# Nanobody mutations against the phage regulator AlpA

The target is AlpA, a phage transcriptional regulator from Rhizobiaceae, or possibly one domain of it.

Target sequence: MEISNDNLPERLLKLREVRAVTSLGTSTIYRRMAAGTFPRPLVLSDACVRWKASSIALWIESLPIANDNARAMAAA

Starting nanobody, numbered sequentially along the chain: QVQLQESGGGLVQPGGSLRLSCAASGFTFSSQYMNWVRQAPEKGLEWVSAISDDGSITMYKDSVKGRFTVSRDNAKNTLYLQMNSLKPEDAAQYYCAKLDTPNEKPVAYRGQGTQVTVSS

Modelled complex:
């Protein structure tokens, strides 16, 4: 049972893209990395670091859910 | 206030297709990365896909690559997920999500979700 369209490469994100996706600033990203609460990048060369999109996805899965939508929806 | 409302779920046979929609309001949709996540009963939250603010960058969980396509229409403040070749393991409540860091604490905002059921 296989999806034959797996020829798309793993997306590697630059710091700027990680900041945009996560809404975190640079210092917060690095502080959380040191604390073990944010994924570490791949080091591709001395000056080239990238985050796997899959690693960022796992971090997103761990986020608390804000309940502001429930208040706005009234139906939650 | 951030409002997100998912729709387009339903019952479909394996191999079938569905198109999910997410209506957004209460924030500048065109300036935000958006995500699709899903949750099956008794399972944790699972990230599915993301799309950049202008739609030029898309990202997918490996298990859905080539089957799912995320897109957006910024003029209509709407996010979409086209799901093809659906499998029983895709059955879940699907949510669109916006990330934010109020007071430097990252959180996700999402709507009520829309149920996708894949029957054999």
């Amino acid at each position: 049972m296989e999806i034959s369209n797996d020829n798309l490469p793993e997306r590697l994100l630059k710091l700027r893209e990680v900041r945009a996706v996560t809404s975190l600033g640079t210092s917060t990203i690095y502080r959380r990395m040191a604390a073990g609460t944010f994924p570490r990048p791949l080091v591709l060369s001395d000056a080239c670091v990238r985050w796997k999109a899959s690693s960022i996805a796992l971090w997103i899965e761990s986020l608390p859910i804000a309940n502001d939508n429930a208040r706005a929806m009234a139906a939650a | 206030q951030v409002q997100l409302q998912e729709s387009g779920g339903g019952l479909v046979q394996p191999g079938g297709s569905l198109r999910l929609s997410c209506a957004a309001s209460g924030f500048t949709f065109s300036s935000q990365y958006m995500n699709w996540v899903r949750q099956a009963p008794e399972k944790g939250l699972e990230w599915v896909s993301a799309i950049s603010d202008d739609g030029s960058i898309t990202m997918y969980k490996d298990s859905v690559k080539g089957r799912f396509t995320v897109s957006r229409d910024n003029a209509k403040n709407t996010l979409y997920l086209q799901m093809n070749s659906l499998k029983p393991e895709d059955a879940a409540q699907y949510y669109c999500a916006k990330l934010d860091t109020p007071n430097e604490k990252p959180v996700a905002y999402r709507g009520q979700g829309t149920q996708v059921t894949v029957s054999s």

The site on AlpA combines hydrophobic helix residues (V21, W59, I60), two loop stretches (S23–L24 and L63–I65) and charged side chains (R11, E17, R31, R32). All structures and outcomes here are computed predictions, untested by experiment. Each design mutates the best nanobody so far, called the incumbent.

## Y109H

In CDR3, Y109 rests against target A66. The prediction for Y109H is essentially unaltered binding, so the incumbent stays. Histidine keeps the contact, which suggests it does not require tyrosine.

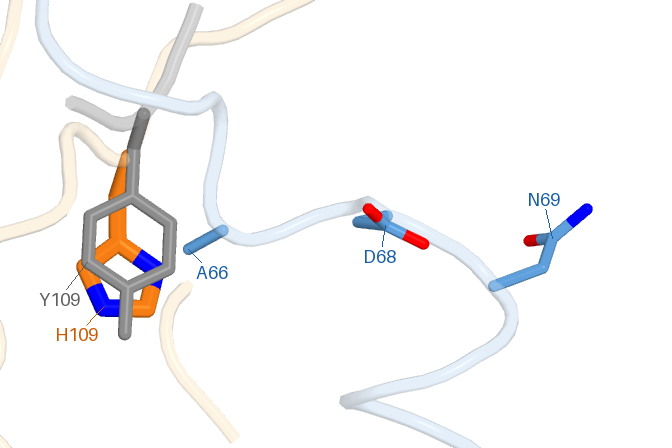
Y109H near target A66, D68 and N69, with the old side chain gray, the new one orange and target residues blue. The close-ups each come from a single predicted structure, whose polar contacts are dashed; the text goes by what most predictions agree on, which may be fewer bonds.

## T101F

T101 in CDR3 touches target L24. With phenylalanine here, predicted binding is diminished. The ring reaches target T28 as well as L24, but may be too bulky to sit comfortably.

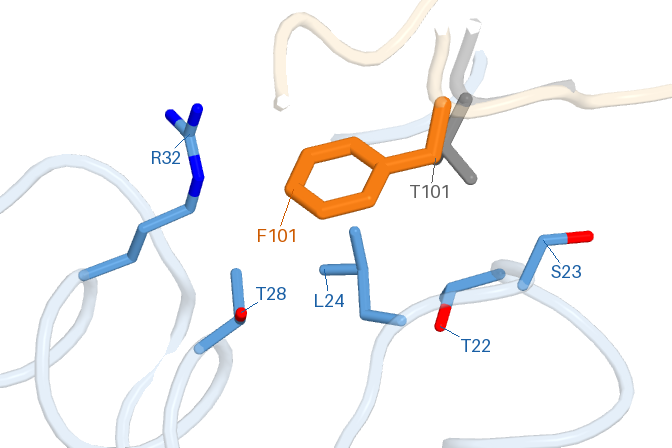
T101F beside target L24 and T28.

## L99F and P106Q

Within CDR3, L99 contacts target T22, I60 and L63, while P106 meets target R32 and W59. Together, the mutations are expected to make the nanobody bind worse. It cannot be placed reliably on AlpA, and the blame cannot be divided between them.

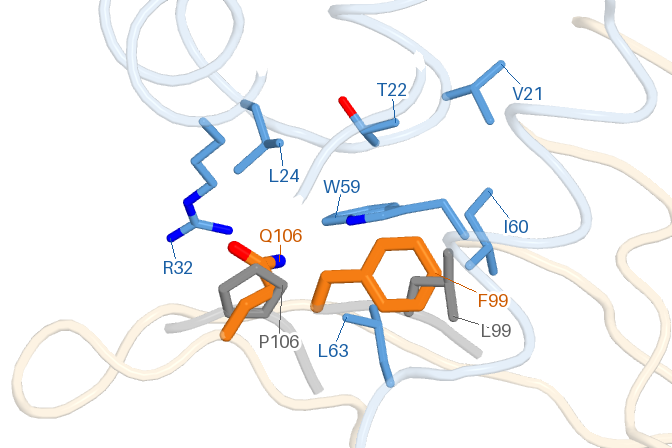
L99F and P106Q among target T22, R32, W59 and I60.

## P106W

Tryptophan alone replaces the proline lying against target R32 and W59. The predicted effect on affinity is detrimental. No dependable arrangement emerges, though proline's compact, rigid ring may help the loop fit.

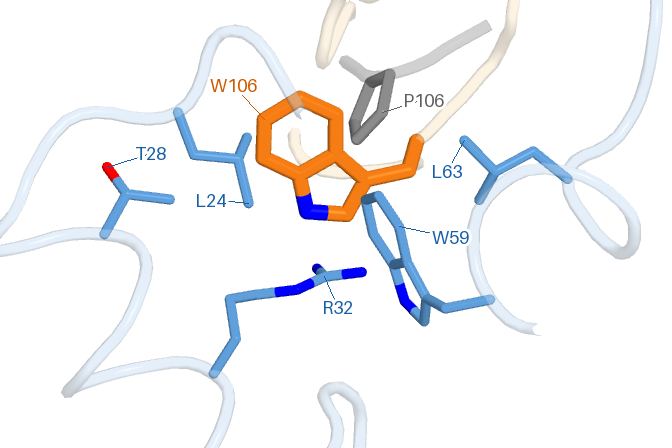
P106W near target R32 and W59.

## L99Y

Tyrosine replaces the leucine nestled among target T22, I60 and L63. The computed result is a loss of binding relative to the incumbent. The new contacts are uncertain; this largely hydrophobic patch plausibly lacks room for an aromatic ring.

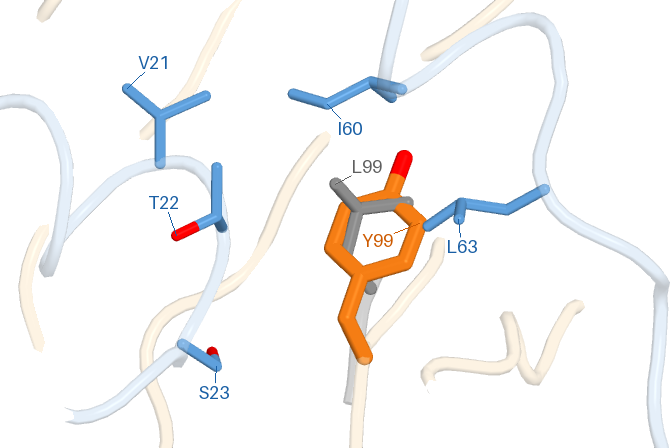
L99Y among target T22, I60 and L63.

## I57R

In CDR2, I57 only grazes target R11 and E17. Modelling I57R gives improved binding, and this design becomes the incumbent. Arginine forms a salt bridge with target E17, and binder T58 gains a backbone hydrogen bond to target R11. Attraction to the glutamate seems to outweigh repulsion from nearby target R11 and R16.

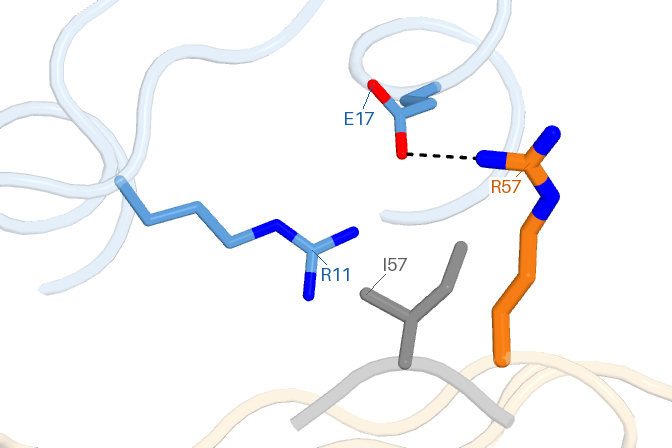
I57R beside target R11 and E17.

## A108I

A108 in CDR3 makes backbone-to-backbone hydrogen bonds with target P64 and A66. Isoleucine here enhances predicted binding and is carried forward. It preserves those bonds and adds side-chain contact with target I60, L63 and I65. Covering this hydrophobic surface probably more than repays the loss of binder R110's backbone hydrogen bond to target N67.

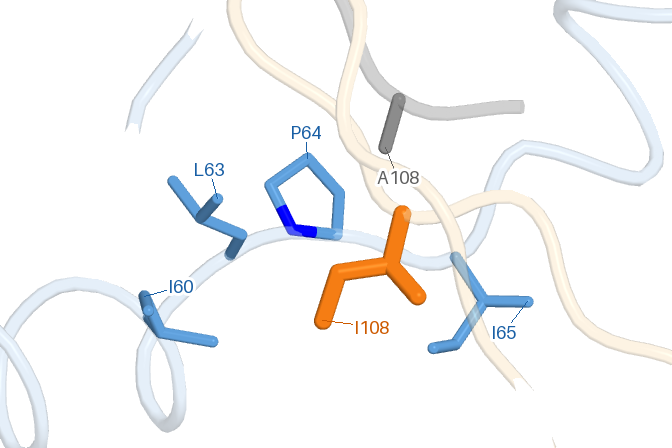
A108I among target I60, L63, P64 and I65.

## Y33T

Y33 in CDR1 hydrogen-bonds to target E17 and lies against target A20 and V21. Y33T is predicted to make the nanobody bind worse. Threonine still touches target V21 and bonds to the A20 backbone, but no longer reaches E17. Losing that bond and the ring's surface likely outweighs contacts gained elsewhere.

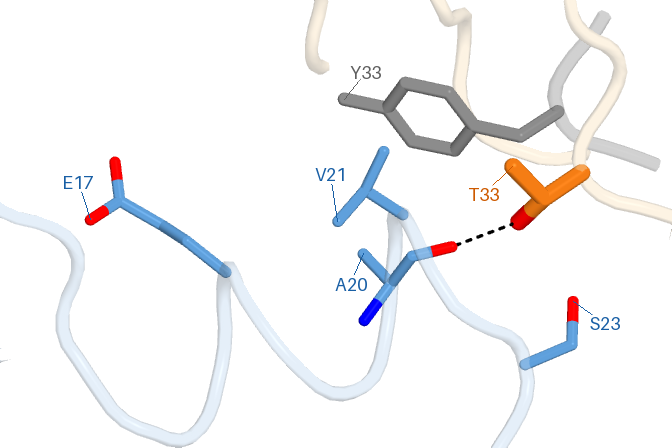
Y33T near target E17, A20 and V21.

## Y33R

Arginine replaces the same tyrosine, the partner of target E17, A20 and V21. The expected effect on affinity is strongly detrimental. The nanobody shifts, with arginine touching target A20 and S23 and bonding to the A20 backbone. Target E17 and V21 both lose this partner, suggesting that a flexible, charged chain cannot stand in for the ring.

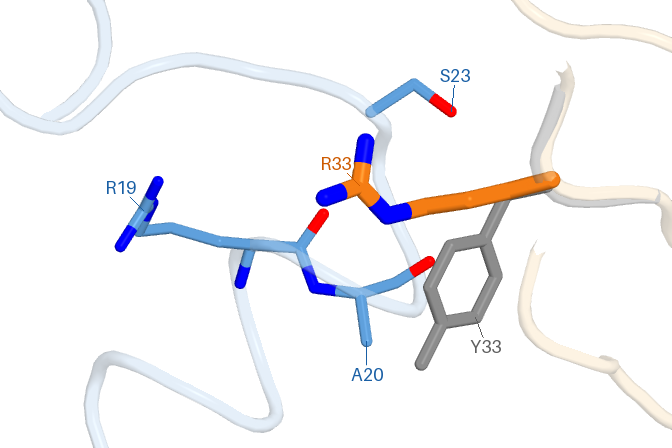
Y33R near target R19, A20 and S23, with the old binder superimposed on the new pose.

## T58I and Y109V

Binder T58 brushes target R11, and binder Y109 leans on target A66. The pair yields a gain in computed binding, and both mutations join the incumbent. I58 makes a backbone hydrogen bond to target R11, while V109 only skims target A66 and N67. Binder T101, E104 and P106 gain contacts with target S23, R32 and L24, respectively. CDR3 may settle more snugly, but neither mutation can be credited alone.

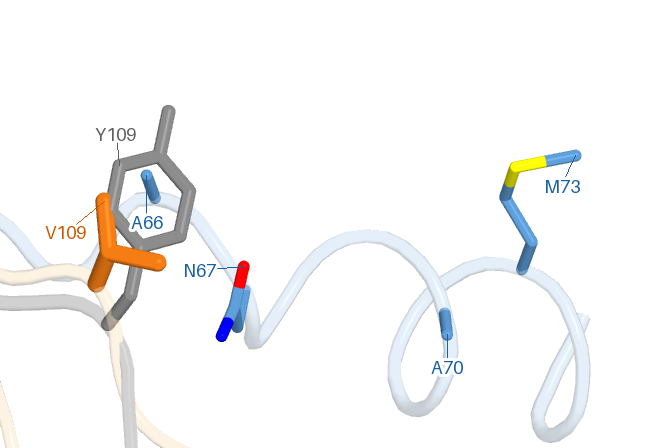
Y109V near target A66 and N67.

## L99W and I108V

Binder L99 and I108 both contact target I60 and L63. The leucine also meets target T22 and S23, and the isoleucine target P64, I65 and A66. The prediction is severely impaired binding, with no trustworthy placement of the nanobody. Given L99Y, tryptophan's bulk is the likelier cause, although valine may contribute.

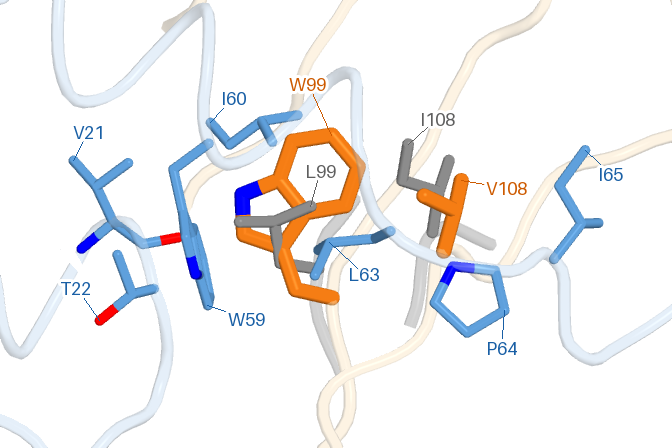
L99W and I108V among target T22, I60, L63 and I65.

## S56Q

S56 in CDR2 has no lasting contact with AlpA. Predicted binding is practically unaffected by glutamine, so serine stays. The longer side chain also finds no consistent partner, which probably explains the tie.

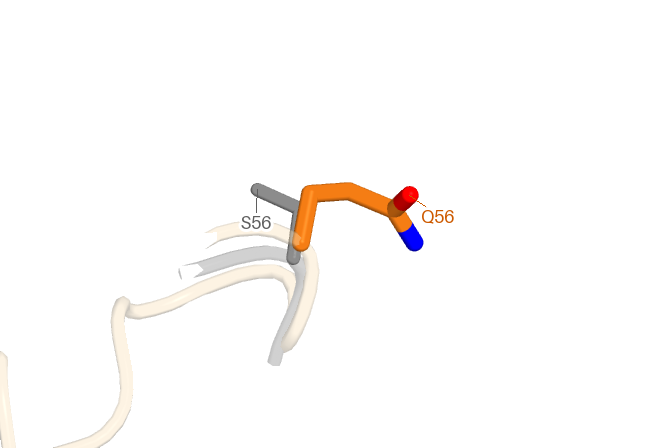
S56Q, with no target residue close enough to draw.

## K105R

K105 in CDR3 makes only glancing contact with target R32. K105R is expected to bind about as well and is not adopted. Arginine's contact is equally faint, so this position appears peripheral.

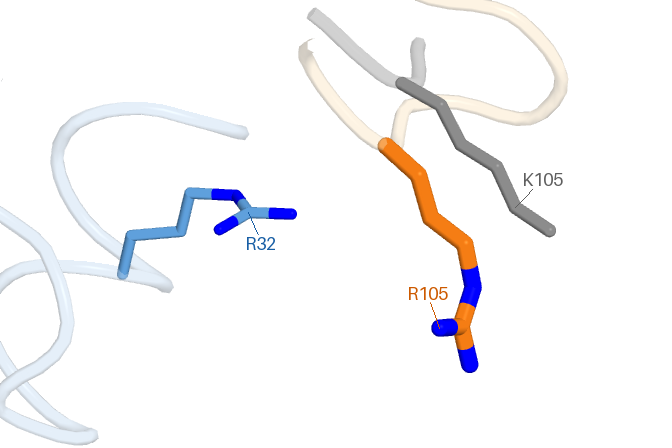
K105R near target R32.

## R57K

Binder R57 forms a salt bridge with target E17, close to the like charge of target R11. Little effect on affinity is expected from R57K, and arginine remains. Lysine touches both residues without the salt bridge, suggesting that positive charge here matters more than exact pairing.

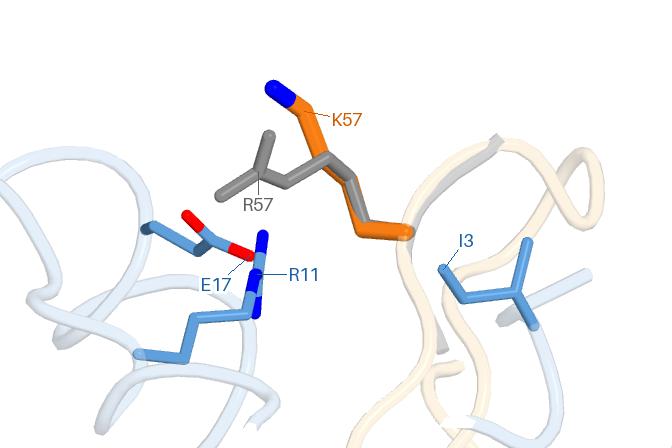
R57K near target I3, R11 and E17.

## R57L and T101F

Binder R57 pairs with target E17, while binder T101 now touches target S23 and L24 and hydrogen-bonds to the S23 backbone. The computed result is a large loss of binding relative to the incumbent. Leucine contacts only target R11, and phenylalanine only target L24. Binder Y33 and I58 also lose their hydrogen bonds to AlpA. T101F was unfavorable alone, and removing the charge probably compounds it.

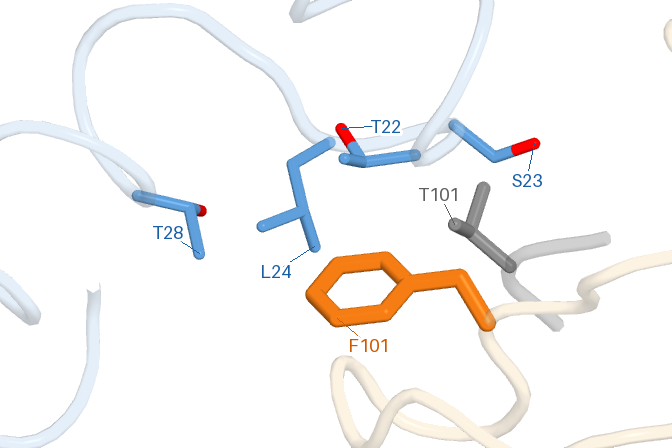
T101F beside target S23 and L24.

## T101S and V109I

Binder T101 engages target S23 and L24, while binder V109 grazes target A66 and N67. Modelling gives roughly unaltered binding, and the incumbent stands. Serine hydrogen-bonds to the backbone of target T22 and S23, and isoleucine scarcely reaches target A66. Binder E104 trades its salt bridge with target R31 for contact with target T28. A small hydroxyl-bearing side chain may suffice at position 101.

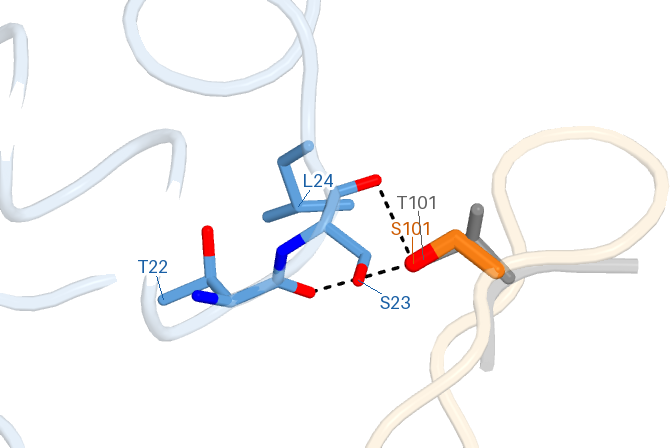
T101S beside target T22, S23 and L24.

## Y33V and L99W

Binder Y33 engages target E17, A20 and V21, and binder L99 meets target T22, S23, I60 and L63. These mutations are predicted to make the nanobody bind far worse. The complex is too uncertain to read contacts from, but other substitutions at each position also fare poorly, so both may contribute.

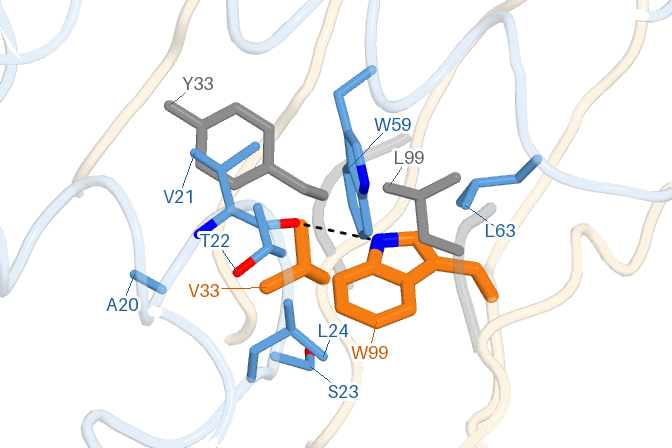
Y33V and L99W near target A20, V21, T22 and L63.

## T101L

Leucine replaces the threonine that bonds to the target S23 backbone and touches target L24. The predicted effect on affinity is detrimental. Leucine retains only the L24 contact, while binder Y33 loses its bond to target E17 and binder P106 parts from target L24. Added bulk and the missing hydroxyl likely unsettle the fit.

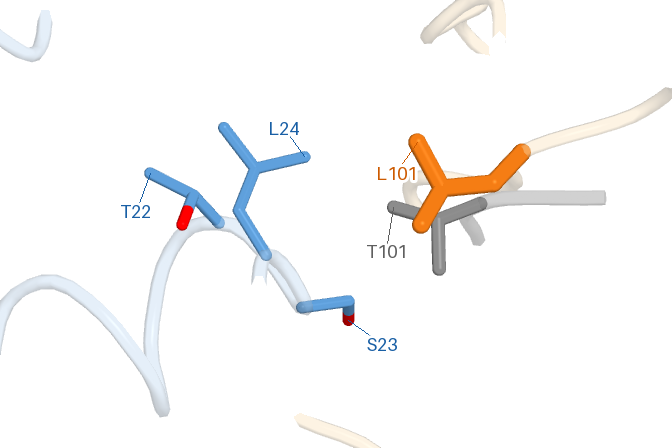
T101L beside target S23 and L24.

## I57R, T58I, A108I and Y109V together

The best design overall carries these four mutations. It is predicted to bind far better than the start, with moderate confidence in the modelled interface.

Final sequence: QVQLQESGGGLVQPGGSLRLSCAASGFTFSSQYMNWVRQAPEKGLEWVSAISDDGSRIMYKDSVKGRFTVSRDNAKNTLYLQMNSLKPEDAAQYYCAKLDTPNEKPVIVRGQGTQVTVSS

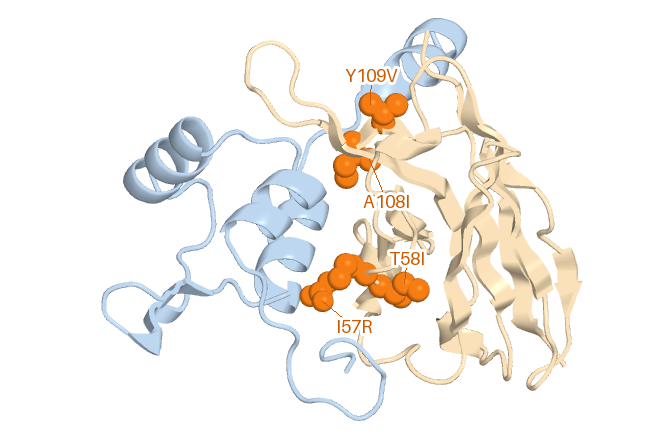
The whole final complex, with AlpA pale blue, the nanobody pale orange and side chains that differ from the start as orange spheres.

## What AlpA wants from a binder

The predictions favor aliphatic side chains against target I60 and L63, supplied by binder L99 and I108. Around target E17, they favor tyrosine at binder position 33 and a positive charge at 57. Beside the target S23 backbone, binder position 101 suits threonine or apparently serine, while proline at 106 fits against target R32 and W59.

Binder W47, M59, E104, V107 and R110 also line the interface, but their preferences are untested. Binder positions 56, 105 and 109 tolerate the substitutions tried. The predictions argue against aromatic rings at 99, bulky hydrophobic residues at 101, tryptophan at 106 and giving up the tyrosine at 33, especially for arginine.